# Fitting a nanobody to a RelE/ParE family toxin

A surface that mixes greasy side chains, exposed backbone and charges is an awkward thing to bind. A partner must cover the nonpolar parts without stranding polar groups that would otherwise bond with water. That is the problem at this site on a type II toxin-antitoxin system RelE/ParE family toxin from Pseudomonadota, where strands, helices and the N-terminal tail come together.

Target sequence: MDLPKTLQSRYISLTLRMKTDGANLGEPHTQPLGGGLFELRLKGAEGIARVFYCTLVGRRIVMLHSFIKKSQKTPPKERRIAETRMKEVKNEH

Starting nanobody: EVQLVESGGGLVQPGGSLRLSCAASGRTFSRSDMAWFRQAPGQEREFVAGITWTGVIKLYADSVRGRFTNSRDNSKNTLYLQMNSLRAEDTAVYYCAATRELILFGFNNPSVFDYWGQGTLVTVSS

All structures and binding effects here are computed, and none is measured. Residues are numbered sequentially along each chain, without an antibody numbering scheme.

The nanobody starts with CDR2 lying along the target's tail and strands, and CDR3 touching the helix that carries target Y11. Each trial makes one change to the template, meaning the best design so far.

## Trial 1: position 102

Q: What does L to M at position 102, in CDR3, do?

A: The change is predicted to be neutral. Leucine only grazes target L56, R60, I61 and V62, and the more flexible methionine makes no lasting contact. There seems to be little to lose here, and the template stays.

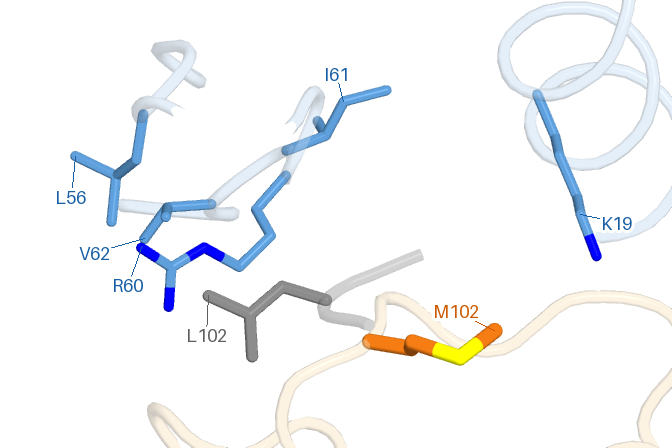
L to M at position 102 near target L56, R60, I61 and V62, with the old side chain gray, the new one orange and target residues blue. Only one of the repeated predictions is pictured each time, with dashes for its possible hydrogen bonds; the description keeps to bonds found in a majority of the models.

## Trial 2: position 102

Q: And L to V at position 102?

A: Computed binding is about the same, so the template is kept. The shorter valine brushes only target R60 and I61. Elsewhere, binder I57 picks up target M63 and binder L104 picks up target I61, while binder V56 loses target S66, with no net benefit.

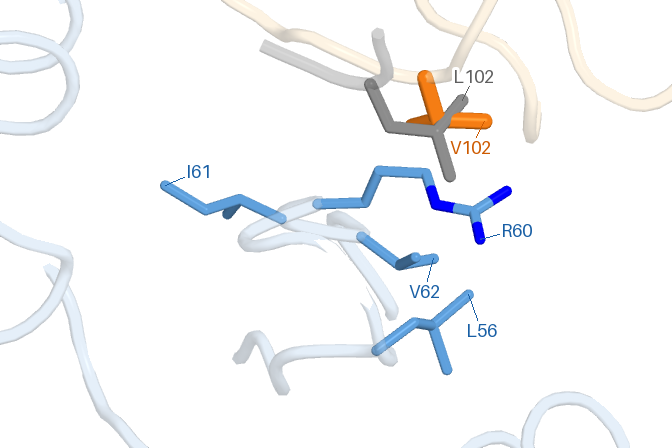
L to V at position 102, with target L56, R60, I61 and V62.

## Trial 3: position 57

Q: How does I to Y at position 57, in CDR2, fare?

A: It ranks far lower and is dropped. Isoleucine nestles against target L3, Y11 and V51, between tail, helix and strand. With tyrosine, no reliable binding arrangement emerges. A plausible reading is that this nonpolar nook cannot take a large, rigid ring tipped with a hydroxyl.

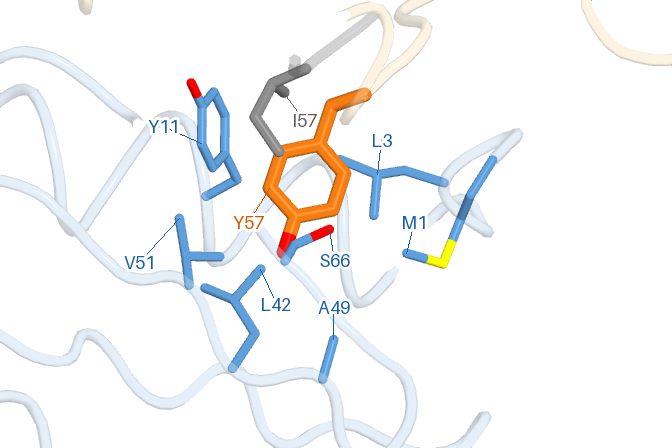
I to Y at position 57, among target residues including L3, Y11 and V51.

## Trial 4: position 57

Q: What about a smaller ring, I to H at position 57?

A: The predicted effect is strongly negative, and isoleucine stays. Again the complex cannot be modelled with confidence. Histidine is flat and polar, so it probably replaces isoleucine's packing on target L3, Y11 and V51 poorly while burying nitrogens that need partners.

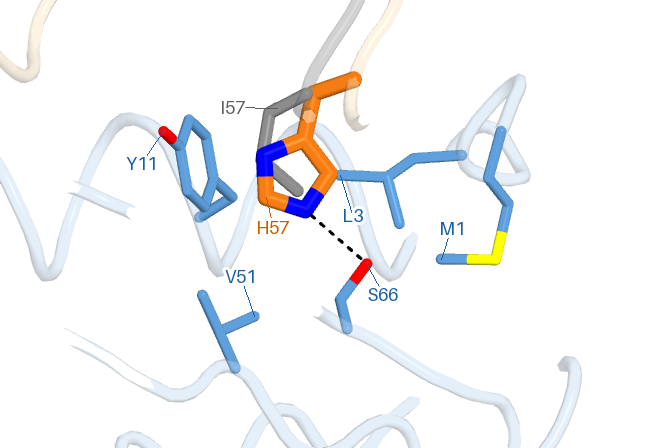
I to H at position 57, with target M1, L3, Y11, V51 and S66.

## Trial 5: position 105

Q: What follows from F to V at position 105, in CDR3?

A: The variant ranks level with the template and is not adopted. Valine touches the same target residues as phenylalanine, T15, L16 and K19, although binder V56 loses contact with target S66. The aromatic ring appears dispensable on this patch.

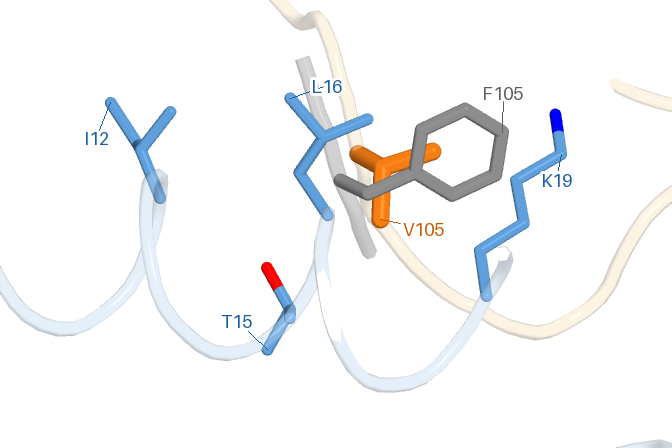
F to V at position 105, beside target I12, T15, L16 and K19.

## Trial 6: position 56

Q: What happens with V to S at position 56, in CDR2?

A: Computed binding goes up, and this becomes the template. Valine packs against target L64, H65 and S66. Serine gives up that packing, keeps the backbone hydrogen bond to target M1, and adds one from its own backbone to target S66.

The neighbors gain too: binder W53 bonds to the backbone of target M63, binder T54 meets target R85, and binder I57 reaches target S66. A small polar residue may let the whole loop settle more comfortably against the strand.

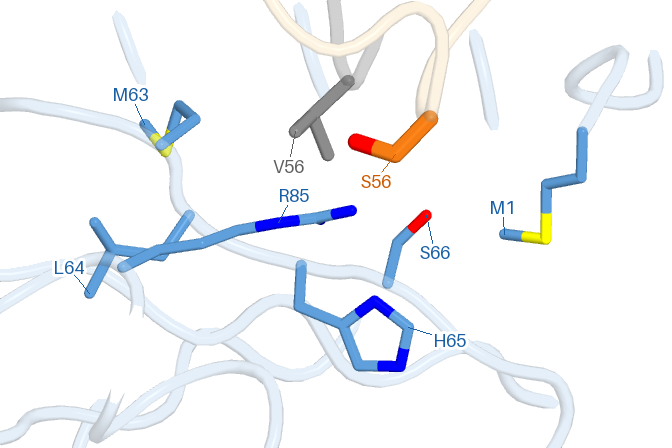
V to S at position 56, with target M1, M63, L64, H65, S66 and R85.

## Trial 7: position 56

Q: Where does S to L at position 56 land?

A: It underperforms in silico, so serine remains. Leucine keeps the backbone bond to target M1 and leans on target H65, but the bond to target S66 disappears. Binder R31 gains a salt bridge with target E88, which is not enough. Greasy bulk seems ill suited to this spot.

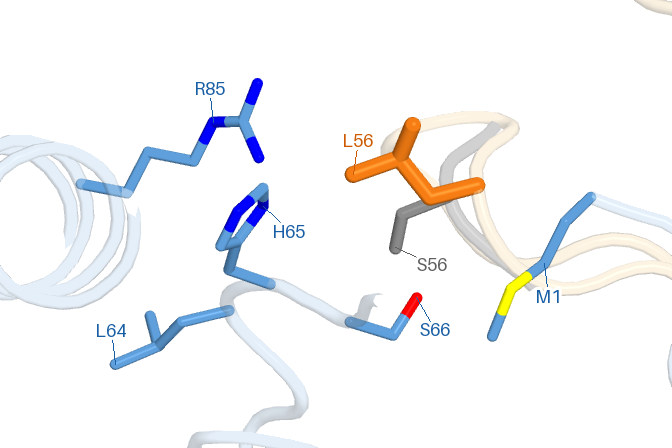
S to L at position 56, with target M1, L64, H65 and S66.

## Trial 8: position 52

Q: What is the effect of T to R at position 52, in CDR2?

A: The change is predicted to be deleterious and is discarded. Threonine is at the fringe of target Y11, whereas arginine hydrogen-bonds to it. Binder R31 also pairs with target E88 and binder S56 adds a bond to target S66, but binder L104 comes off target M63. Housing a long, charged side chain may cost more than the new bonds return.

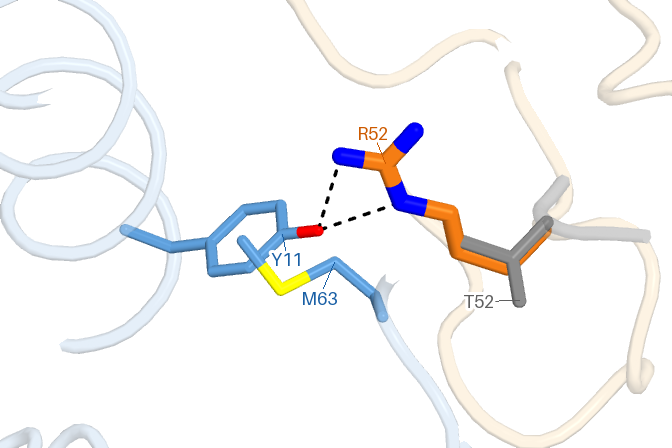
T to R at position 52, with target Y11 and M63.

## Trial 9: position 57

Q: How does I to L at position 57 compare?

A: The predicted effect is negligible, and the template stands. Leucine keeps isoleucine's contacts with target L3, Y11, V51 and S66, and adds M1. Binder I103 gains target I61 and V62, while binder L104 loses target M63. Set beside the two rings, this suggests that the nook accepts a mid-sized aliphatic side chain with either branching pattern.

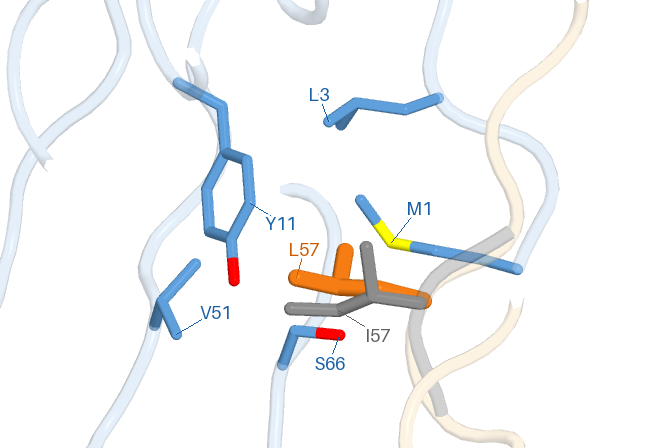
I to L at position 57, with target M1, L3, Y11, V51 and S66.

## Trial 10: position 106

Q: What comes of G to L at position 106, in CDR3?

A: It outperforms the template in silico and replaces it. Glycine has no persistent target contact, and leucine just reaches target I12 and T15. Binder R31 gains the salt bridge with target E88, while binder F105 loses target K19.

Such light contact hardly explains the gain, and the same salt bridge appears in lower-ranked variants. Replacing glycine may restrict CDR3 to a useful shape, though that is an inference.

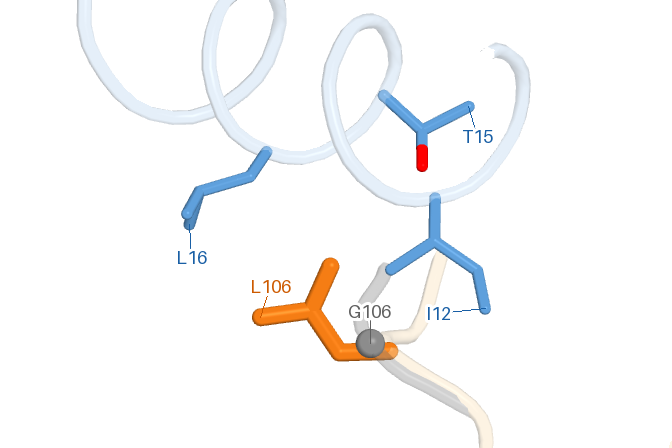
G to L at position 106, near target I12, T15 and L16.

## Trial 11: position 102

Q: What does L to G at position 102 do?

A: Computed binding goes down, so leucine is retained. In the current template, binder L102 rests on target V62, V89 and H93, a fuller contact than at the start. Glycine trades this for a backbone hydrogen bond to target R60, and the bridge from binder R31 to target E88 is lost. Methionine and valine were tolerated in the earlier template, so the cost may come from losing the side chain altogether or from loosening the loop.

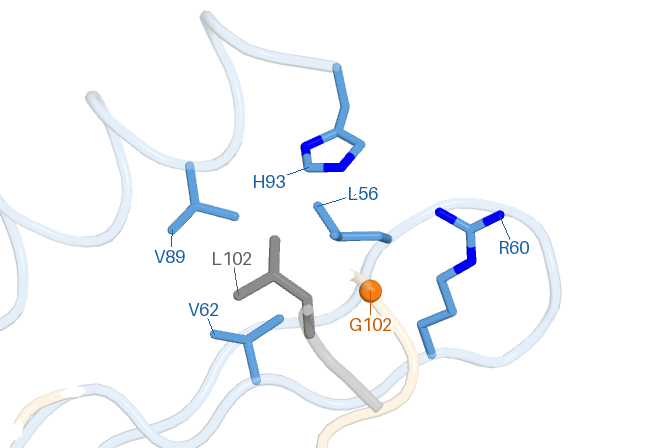
L to G at position 102, with target R60, V62, V89 and H93.

## Trial 12: position 54

Q: How does T to D at position 54, in CDR2, turn out?

A: The change is predicted to be severely deleterious and is not kept. Threonine packs against target R85, so an acid might look like a natural partner, yet aspartate yields no trustworthy model of the complex. Perhaps its carboxylate sits too near the strand backbone around target M63, shedding water without reaching the arginine.

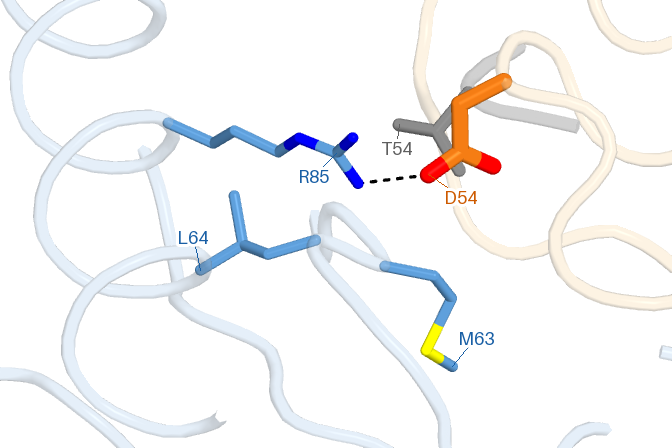
T to D at position 54, with target M63, L64 and R85.

## Trial 13: position 52

Q: What about T to V at position 52?

A: It ranks lower, leaving threonine in place. Both side chains only skim target Y11, so the contacts do not explain the drop. Valine has nearly the same shape but no hydroxyl, and arginine also ranks lower, which hints that threonine's short polar side chain supports the CDR2 loop itself.

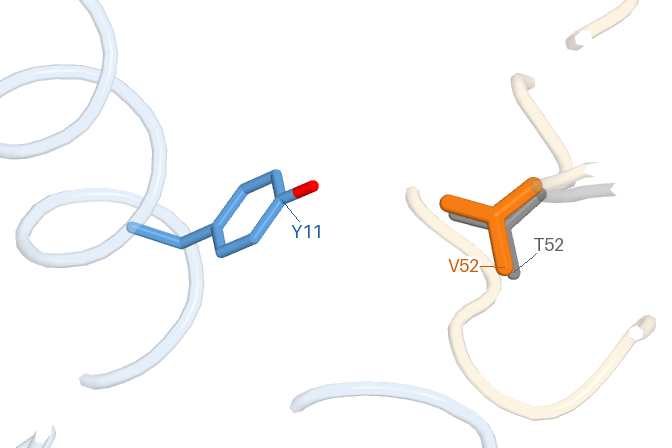
T to V at position 52, next to target Y11.

## Trial 14: position 56

Q: With L106 now present, what does S to V at position 56 do?

A: Computed binding falls sharply, and serine stays. Valine keeps the backbone bonds to target M1 and S66 and widens the packing from target H65 to L64 and S66. Binder G55 also bonds to target M1, and binder E101 pairs with target R60.

However, binder W53 loses its bond to target M63, binder I57 leaves target S66, and binder L104 leaves target M63. This partly reverses trial 6, suggesting that serine's value lies in how its neighbors sit.

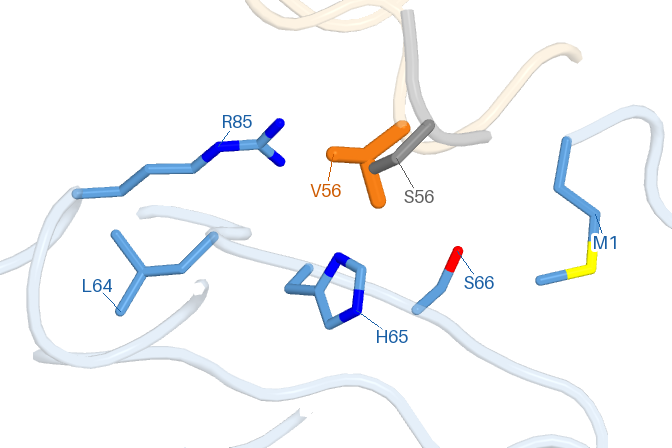
S to V at position 56, with target M1, L64, H65 and S66.

## Trial 15: position 56

Q: And S to W at position 56?

A: The variant ranks far below the template and is set aside. Tryptophan keeps the backbone bond to target M1, lies against target H65 and S66, and bonds to the S66 backbone, while binder K58 loses its packing on target M1. The contacts alone do not account for so large a drop, but every larger, greasier residue tried here ranks below serine.

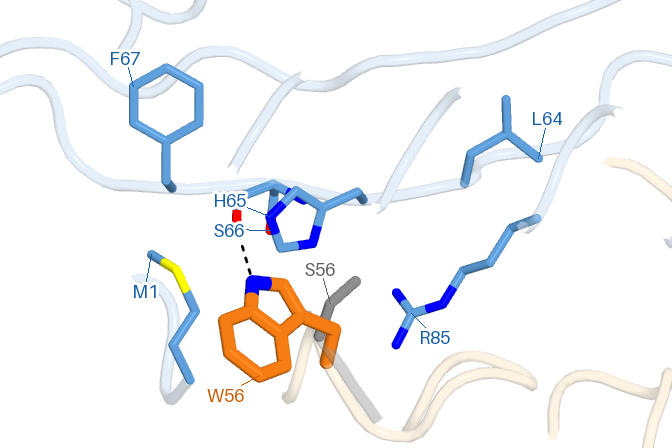
S to W at position 56, with target M1, H65, S66 and F67.

## Trial 16: position 55

Q: What results from G to W at position 55, in CDR2?

A: The predicted effect is large and negative, so glycine is kept. Glycine scarcely meets target M1, while tryptophan bonds to it backbone to backbone. Binder R31, I57 and F105 gain contacts with target E92, M63 and I61, respectively. Yet binder W53 loses its bond to target M63 and binder I57 loses target S66, as in trial 14. The loop may need glycine's backbone freedom to turn here.

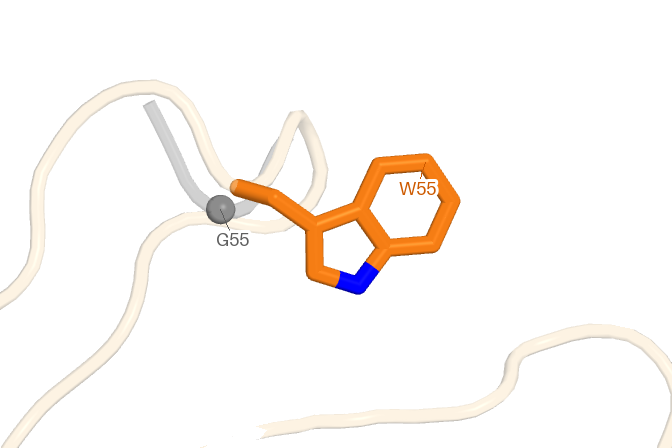
G to W at position 55, with no target residue near enough to be drawn.

## Trial 17: position 102

Q: How does L to F at position 102 fare?

A: It is predicted to be neutral, and the template is unchanged. Phenylalanine covers target V62, V89 and H93, as leucine does, and extends to target L56. There appears to be room for a ring but no reward for it.

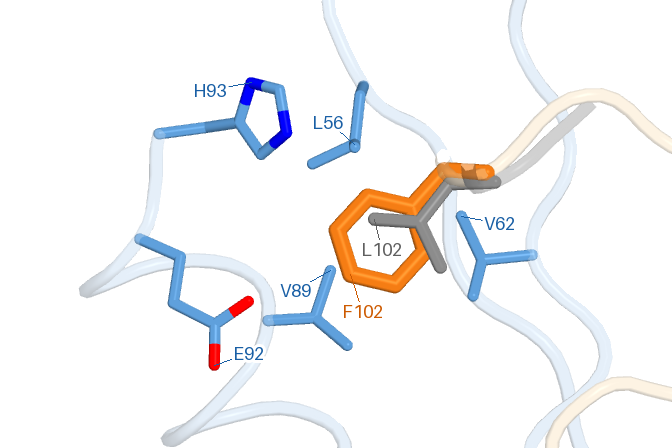
L to F at position 102, with target L56, V62, V89 and H93.

## The best design

The best design carries two changes, V to S at position 56 and G to L at position 106. It ranks far higher than the start in predicted binding, and its interface is modelled with confidence.

Final sequence: EVQLVESGGGLVQPGGSLRLSCAASGRTFSRSDMAWFRQAPGQEREFVAGITWTGSIKLYADSVRGRFTNSRDNSKNTLYLQMNSLRAEDTAVYYCAATRELILFLFNNPSVFDYWGQGTLVTVSS

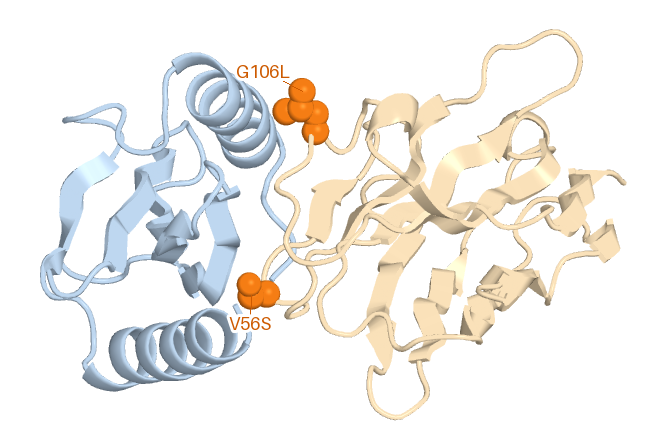
The whole final complex, with the target pale blue, the binder pale orange and side chains that differ from the start as orange spheres.

## What this target wants

The predictions favor an interface built around CDR2. The backbones of binder S56 and K58 pair with the target's tail at M1 and L3, while binder W53 covers target V62 and V89. Binder position 57 needs an aliphatic side chain, I or L, against target L3, Y11 and V51. Around it, the models prefer small residues: T52, T54, G55 and S56.

In CDR3, they favor leucine over glycine at position 106 and accept several nonpolar side chains at 102, while valine can stand in at 105 in the starting design. Binder L104 packs on target I61 and M63.

Other modelled contacts go untested by any change. Binder R31 pairs with target E88 and E92, binder L59 lies on target Q8, Y11 and I12, and framework residues Y60, D62 and R65 engage target D2, K5 and Q8.

The predictions argue against Y or H at binder position 57, greasy bulk at 56, W at 55, D at 54, R or V at 52, and G at 102. Extra contacts alone are a poor guide here, as several variants gain them and still rank lower.